Point mutations in a minibinder against a DUF3303 domain-containing protein

The target is a DUF3303 domain-containing protein from the Terrabacteria group.

Target: MLWYCRFRWHENTRAEDVRRRVLEQHEAGTNKPDKIRGWYNLAGGGSGFLLVDTDDPHELTDLLQPYMDLVSWDVHAIYELRYQQMIDEFRQQLQATA

Starting binder: SNLDDYDITVDVFYIGYDEDTGILTIVIQIGVYDNVFIFEAEIDEDGDEDITVWGFNEVEPDIEDVDPDEFNVSLAAAVEVFEERLADILSQ

Computed backbone of the complex, before any changes:
Amino acid sequence: MLWYCRFRWHENTRAEDVRRRVLEQHEAGTNKPDKIRGWYNLAGGGSGFLLVDTDDPHELTDLLQPYMDLVSWDVHAIYELRYQQMIDEFRQQLQATA
Amino acid sequence: SNLDDYDITVDVFYIGYDEDTGILTIVIQIGVYDNVFIFEAEIDEDGDEDITVWGFNEVEPDIEDVDPDEFNVSLAAAVEVFEERLADILSQ
């Protein structure tokens, strides 16, 4: 199951604190890099999201909880959509008859 | 345009070029009403695009309970916005 995990830094969170925490969790083995499908940060900083692939909600909690003093999380189950198949279907329905 | 009547948000999360592979990666999130779509595009040096899309609803956690017609209309709008924004990014 794939999870969209949106994070937003708290107002008092500093970039140095985030970098230090990420390294601490990496060395502790709690970041679970084999479960992270993607990790994206807004160019201006202060927010972003993880894509986490897990069937175990405790594993998801264990990955996110160590950061909760630095960030707030908003978590959604997400569904892969077949992009090229959808484009082909839309062309048949809308643009192919124009 | 038909899209002027939609409640649409666009967030560009990532634009990154890997010099070792020559791959440009672009990640764009597009919301249409309560439906959210994440587009990940990987474009190689030949211009070949590998696009992955994910979707969710901000209000209804089970996608089976989301109105399929509204979701599909929202997705079609999101794809149109994505293609326009991707073309703008690539033209720079």

The structures were computed, and every change in binding described here is likewise a prediction, not a measurement.

1. The first mutation was G55Q, in the binder's strand 5, and it was predicted to be severely damaging. In the baseline, G55 paired backbone to backbone with target residue Y79. With Q55, the model no longer placed the binder confidently against the target, so there were no new contacts to interpret. A likely reason is size: glycine has no side chain, and glutamine brings a long polar one to a strand that lies close to the target. The baseline stayed as it was.

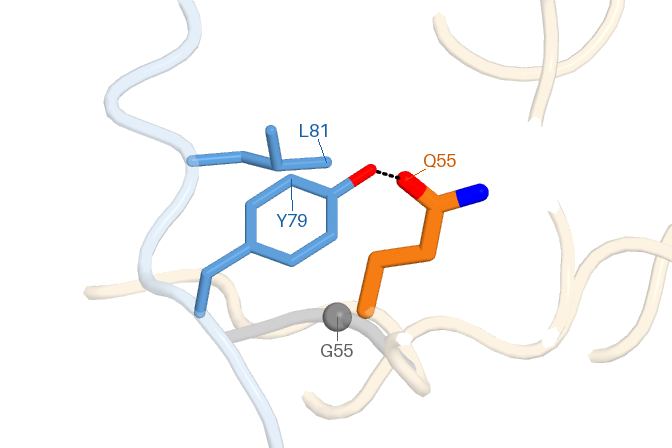
Close-up of G55Q, with the old side chain in gray, the new one in orange and target residues Y79 and L81 in blue. Only one of the repeated predictions is pictured each time, with dashes for its possible hydrogen bonds; the text follows the consensus of the predictions, so the two can differ.

2. The next mutant carried E40V, in strand 4 of the binder, and its predicted effect was close to neutral. E40 had formed a salt bridge with target R37 and a hydrogen bond to target Y40. V40 kept only a marginal contact with Y40, and the binder's neighboring W54 lost its packing on R37. Valine cannot replace a charge interaction, yet the prediction hardly moved, which suggests that this salt bridge added little overall. The mutation was not carried forward.

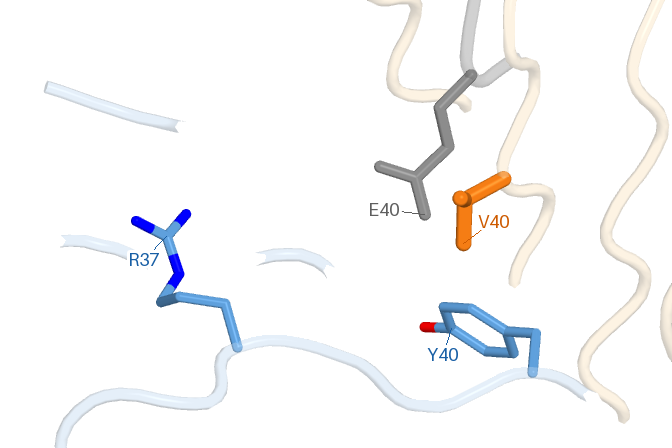
Close-up of E40V with target residues R37 and Y40.

3. Q29L, in strand 3, made a better predicted binder. Q29 had hydrogen-bonded to target Y4 and packed against it. L29 gave up the hydrogen bond but packed on both Y4 and F49 of the target, while the binder's I38 gained a contact with target I78. The probable reason is that a greasy side chain suits these two aromatic neighbors better than a polar one. Q29L became part of the baseline.

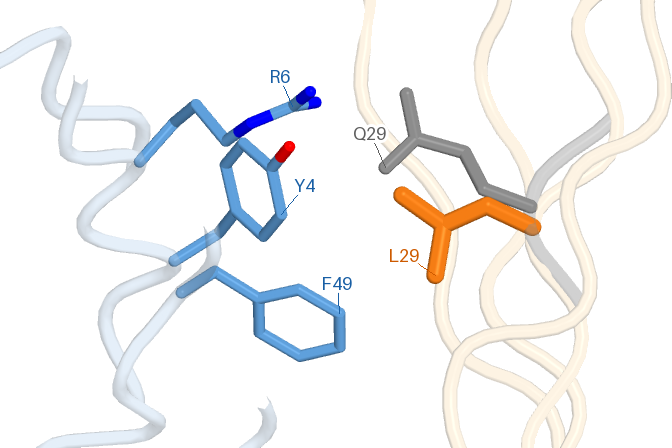
Close-up of Q29L with target residues Y4, R6 and F49.

4. P68A, in the binder's helix 1, was predicted to be tolerated, with no real change in binding. Neither the proline nor the alanine had a steady contact with the target, so a neutral result is what one would expect from the interface alone. The baseline kept P68.

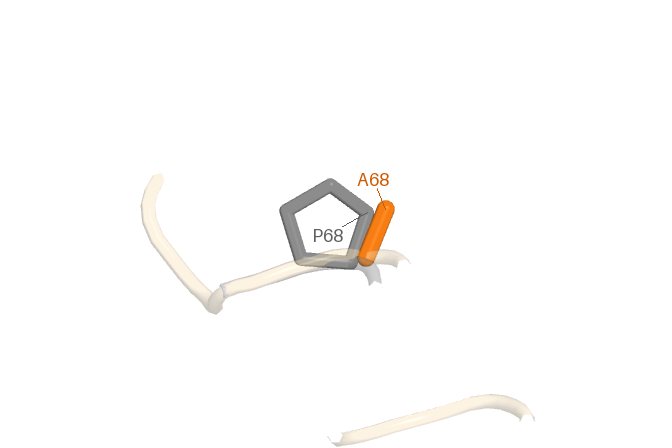
Close-up of P68A, where no target residue is close enough to be drawn.

5. L29F returned to the position changed in the third mutant, and this time the predicted effect was strongly negative. Like L29, the new phenylalanine packed on target Y4 and F49, but I38 of the binder lost its contact with target I78. Phenylalanine is just as greasy as leucine but bulkier, so a tight fit may be the problem. The listed contacts alone do not account for so large a drop. L29 stayed in the baseline.

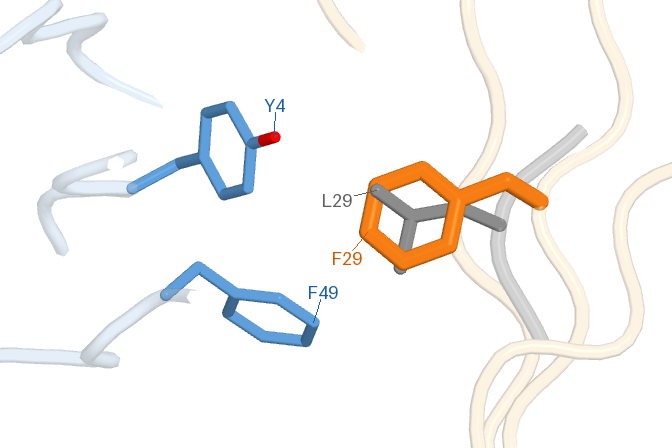
Close-up of L29F with target residues Y4 and F49.

6. F13E, in strand 1 of the binder, was predicted to bind far worse. F13 had packed on target residues R6, L42, G48 and F49. With E13, the binder had no reliable predicted placement on the target at all. The likely cause is the loss of a large aromatic side chain in favor of a charged one, at a spot lined partly by greasy L42 and F49. The baseline was unchanged.

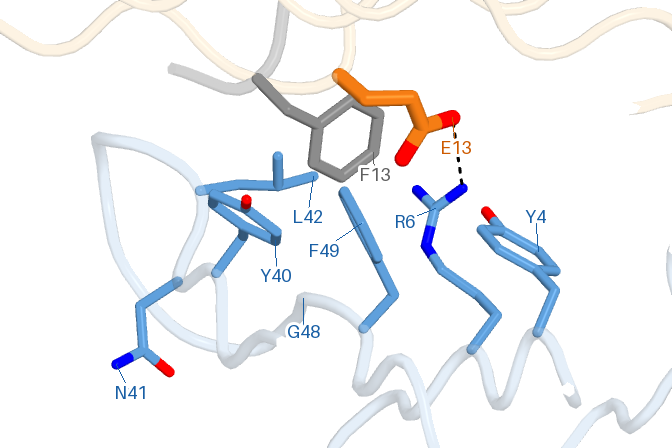
Close-up of F13E with target residues Y4, R6, Y40, N41, L42, G48 and F49.

7. With L29R, position 29 took a positive charge, and the mutant was a poorer predicted binder. R29 made a hydrogen bond to target Y4, but the packing on Y4 and F49 was gone, and so was the contact between the binder's I38 and target I78. The arginine also sat close to the target's own R6. Repulsion between the two like charges probably contributed. Leucine remained at 29.

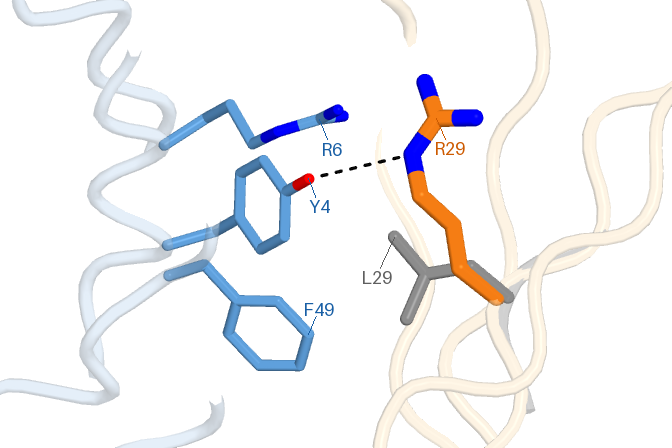
Close-up of L29R with target residues Y4, R6 and F49.

8. Two mutations came together here: E58H, in a binder loop, and F71I, in helix 1. The pair was predicted to be tolerated, with binding about level with the baseline. E58 had only grazed target H76, and H58 did the same. F71 had packed on target L81, whereas I71 made just a slight contact with target Y79. The smaller side chain at 71 seems to have cost little, although a double mutant cannot rule out two small effects canceling. Neither mutation was kept.

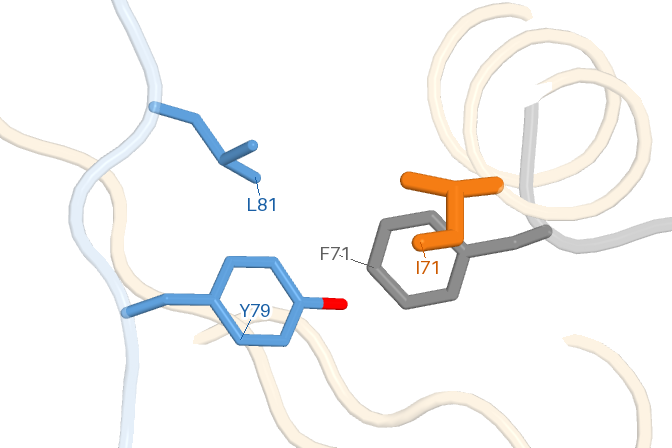
Close-up of F71I with target residues Y79 and L81.

9. V53A, in strand 5, had essentially no predicted effect. V53 had paired with target L81 through the backbone and packed on L81 and Y83 with its side chain. A53 kept the backbone pairing but lost the packing, and the binder's T52 lost its contact with target E80. The preserved backbone bond may be what matters most here, since trimming the side chain changed so little. The baseline kept V53.

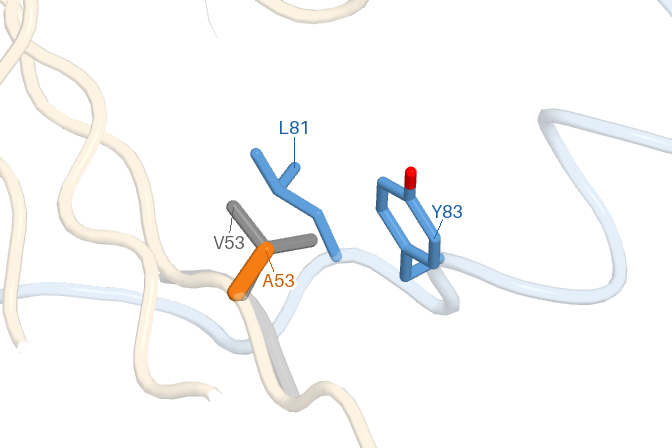
Close-up of V53A with target residues L81 and Y83.

10. E58Y was also predicted to be about neutral. Where E58 had only brushed target H76, Y58 packed against it. The larger aromatic surface gained a contact but no predicted advantage, perhaps because this loop lies at the margin of the interface. E58 stayed in place.

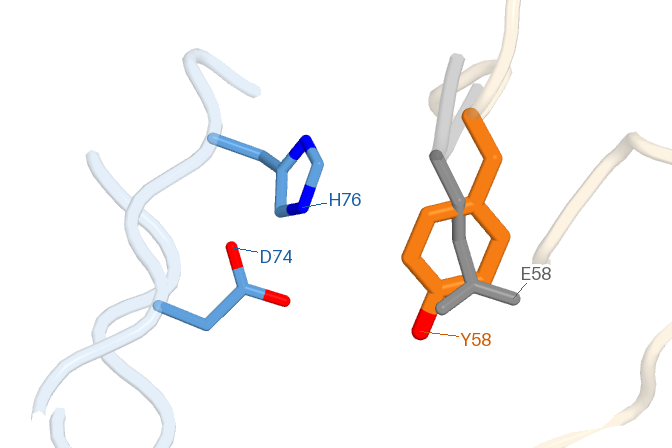
Close-up of E58Y with target residues D74 and H76.

11. The next mutant combined E40A, in strand 4, with E83L, in helix 1, and it was predicted to bind worse. E40 had bridged to target R37 and hydrogen-bonded to target Y40, while A40 had no steady contact with the target. The binder's E83 had hydrogen-bonded to target Y83, while L83 only skimmed target I87 and R91. Polar interactions were lost at both sites without solid packing in return, a plausible reason for the drop. The test does not show which mutation was responsible, and the baseline kept both glutamates.

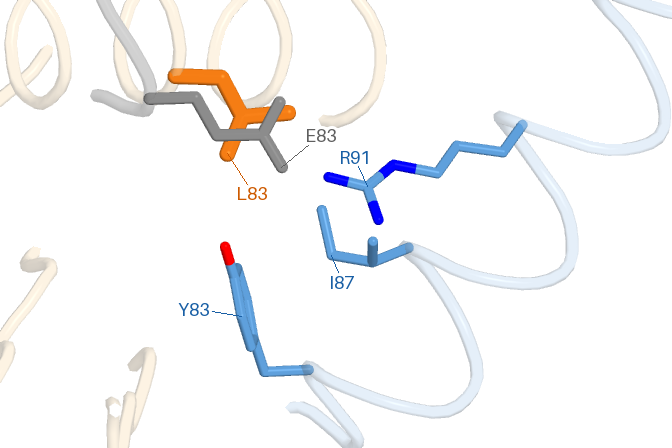
Close-up of E83L with target residues Y83, I87 and R91.

12. F56Y, in strand 5, was a poorer predicted binder. Both F56 and Y56 packed on target Y4, H76 and I78, so the contacts do not explain the result. The one chemical difference is tyrosine's added hydroxyl, and a polar group may be unwelcome in this packed site. F56 was retained.

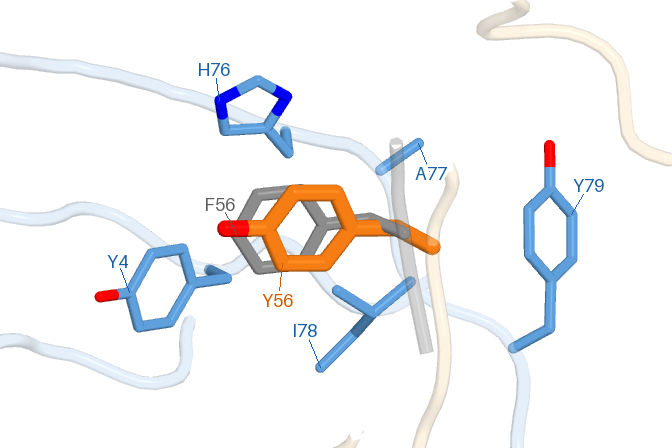
Close-up of F56Y with target residues Y4, H76, A77, I78 and Y79.

13. This mutant joined D11E, in strand 1, with L75I, in helix 1, and the predicted effect was positive. D11 had made no steady contact with the target, whereas E11 formed a salt bridge with target R6. Position 75 packed on target L81 and M86 before and after. Elsewhere in the binder, F71 gained packing on target Y79 and T52 lost its contact with E80. The new salt bridge is a reasonable explanation, as glutamate is longer than aspartate, but the two mutations were not tested apart. Both entered the baseline.

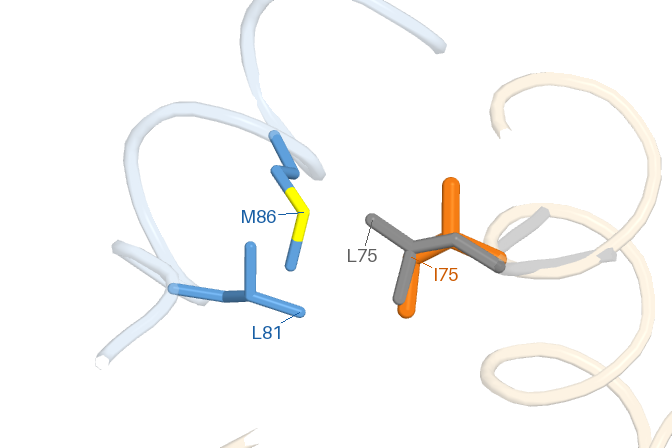
Close-up of L75I with target residues L81 and M86.

14. E40K reversed the charge at position 40 and was predicted to be tolerated, leaving binding about the same. The salt bridge to target R37 and the hydrogen bond to target Y40 disappeared, K40 made only a faint contact with Y40, and the binder's W54 again lost its packing on R37. As with E40V, the position seems forgiving, perhaps because the lost polar contacts contributed little overall. E40 remained.

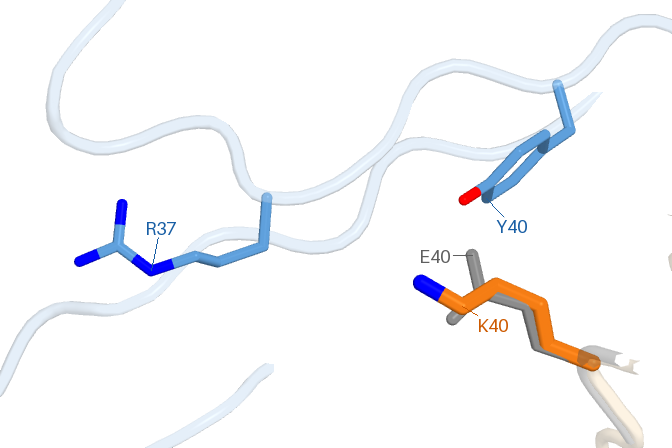
Close-up of E40K with target residues R37 and Y40.

15. L29M was predicted to be highly damaging. M29 still packed on target Y4 and F49, and the only listed loss was the contact between the binder's W54 and target R37. That same loss accompanied two nearly neutral mutations at position 40, so it is a poor explanation. Methionine is greasy too, and the contacts leave the size of this drop unexplained. The baseline kept L29.

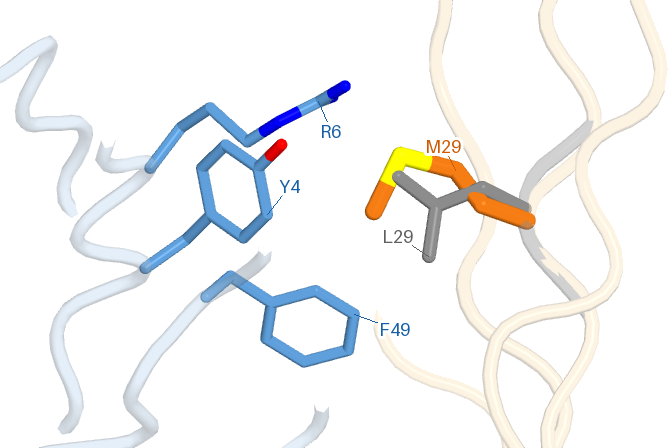
Close-up of L29M with target residues Y4, R6 and F49.

16. Y14D, in a loop just after strand 1, was predicted to be greatly advantageous. Y14 had packed on target Y40. D14 instead paired with target N41, backbone to backbone, and the binder's V12 gained a similar bond with target A43. F13 gave up its contact with target R6. The extra backbone pairing probably outweighed the lost aromatic packing. Y14D joined the baseline.

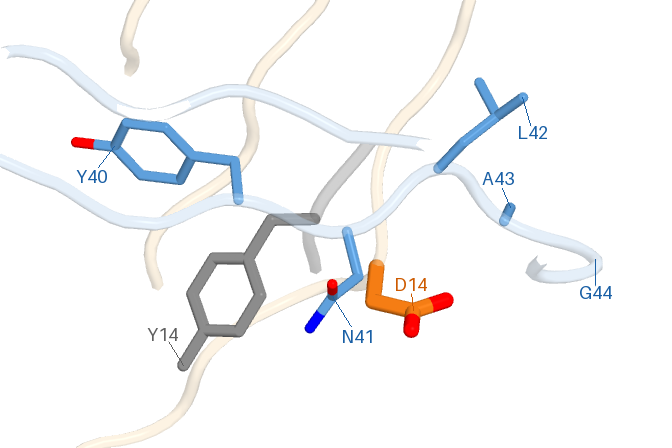
Close-up of Y14D with target residues Y40, N41, L42, A43 and G44.

17. F56W placed a larger aromatic at position 56, and its predicted effect was about neutral. W56 packed on target Y4, H76 and I78, just as F56 had, though the binder's I38 lost its contact with I78. Keeping a broad, mostly greasy ring probably preserved what the site needs. The mutation was not adopted.

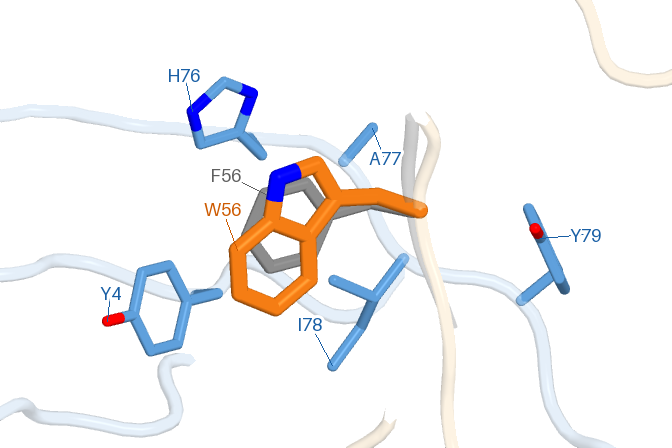
Close-up of F56W with target residues Y4, H76, A77, I78 and Y79.

The best predicted binder was therefore the mutant carrying Q29L, D11E, L75I and Y14D, which was predicted to bind far better than the starting design.

Final binder: SNLDDYDITVEVFDIGYDEDTGILTIVILIGVYDNVFIFEAEIDEDGDEDITVWGFNEVEPDIEDVDPDEFNVSIAAAVEVFEERLADILSQ

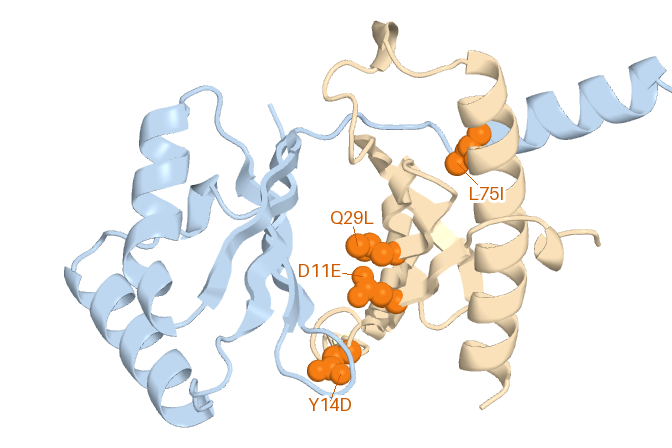
The whole final complex, with the target in pale blue, the binder in pale orange and the side chains that differ from the start shown as orange spheres.

What this target wants from a binder, as far as these predictions go, is a greasy center with well-paired strands. Position 13 favors a large aromatic against L42, G48 and F49 of the target, and glutamate there is to be avoided. Position 29 favors leucine specifically: glutamine, arginine, phenylalanine and methionine all ranked lower, so greasiness alone is not enough. Position 56 favors phenylalanine or tryptophan over tyrosine. Backbone pairing deserves protection, which means keeping glycine at 55, opposite target Y79, and aspartate at 14, beside target N41. Glutamate at 11 is a promising partner for target R6, though its benefit was seen only together with isoleucine at 75. Positions 40, 53 and 58 tolerated the single mutations tried, so they look like places to adjust other properties. Losing the glutamates at 40 and 83 together is best avoided, with the share of each still unresolved.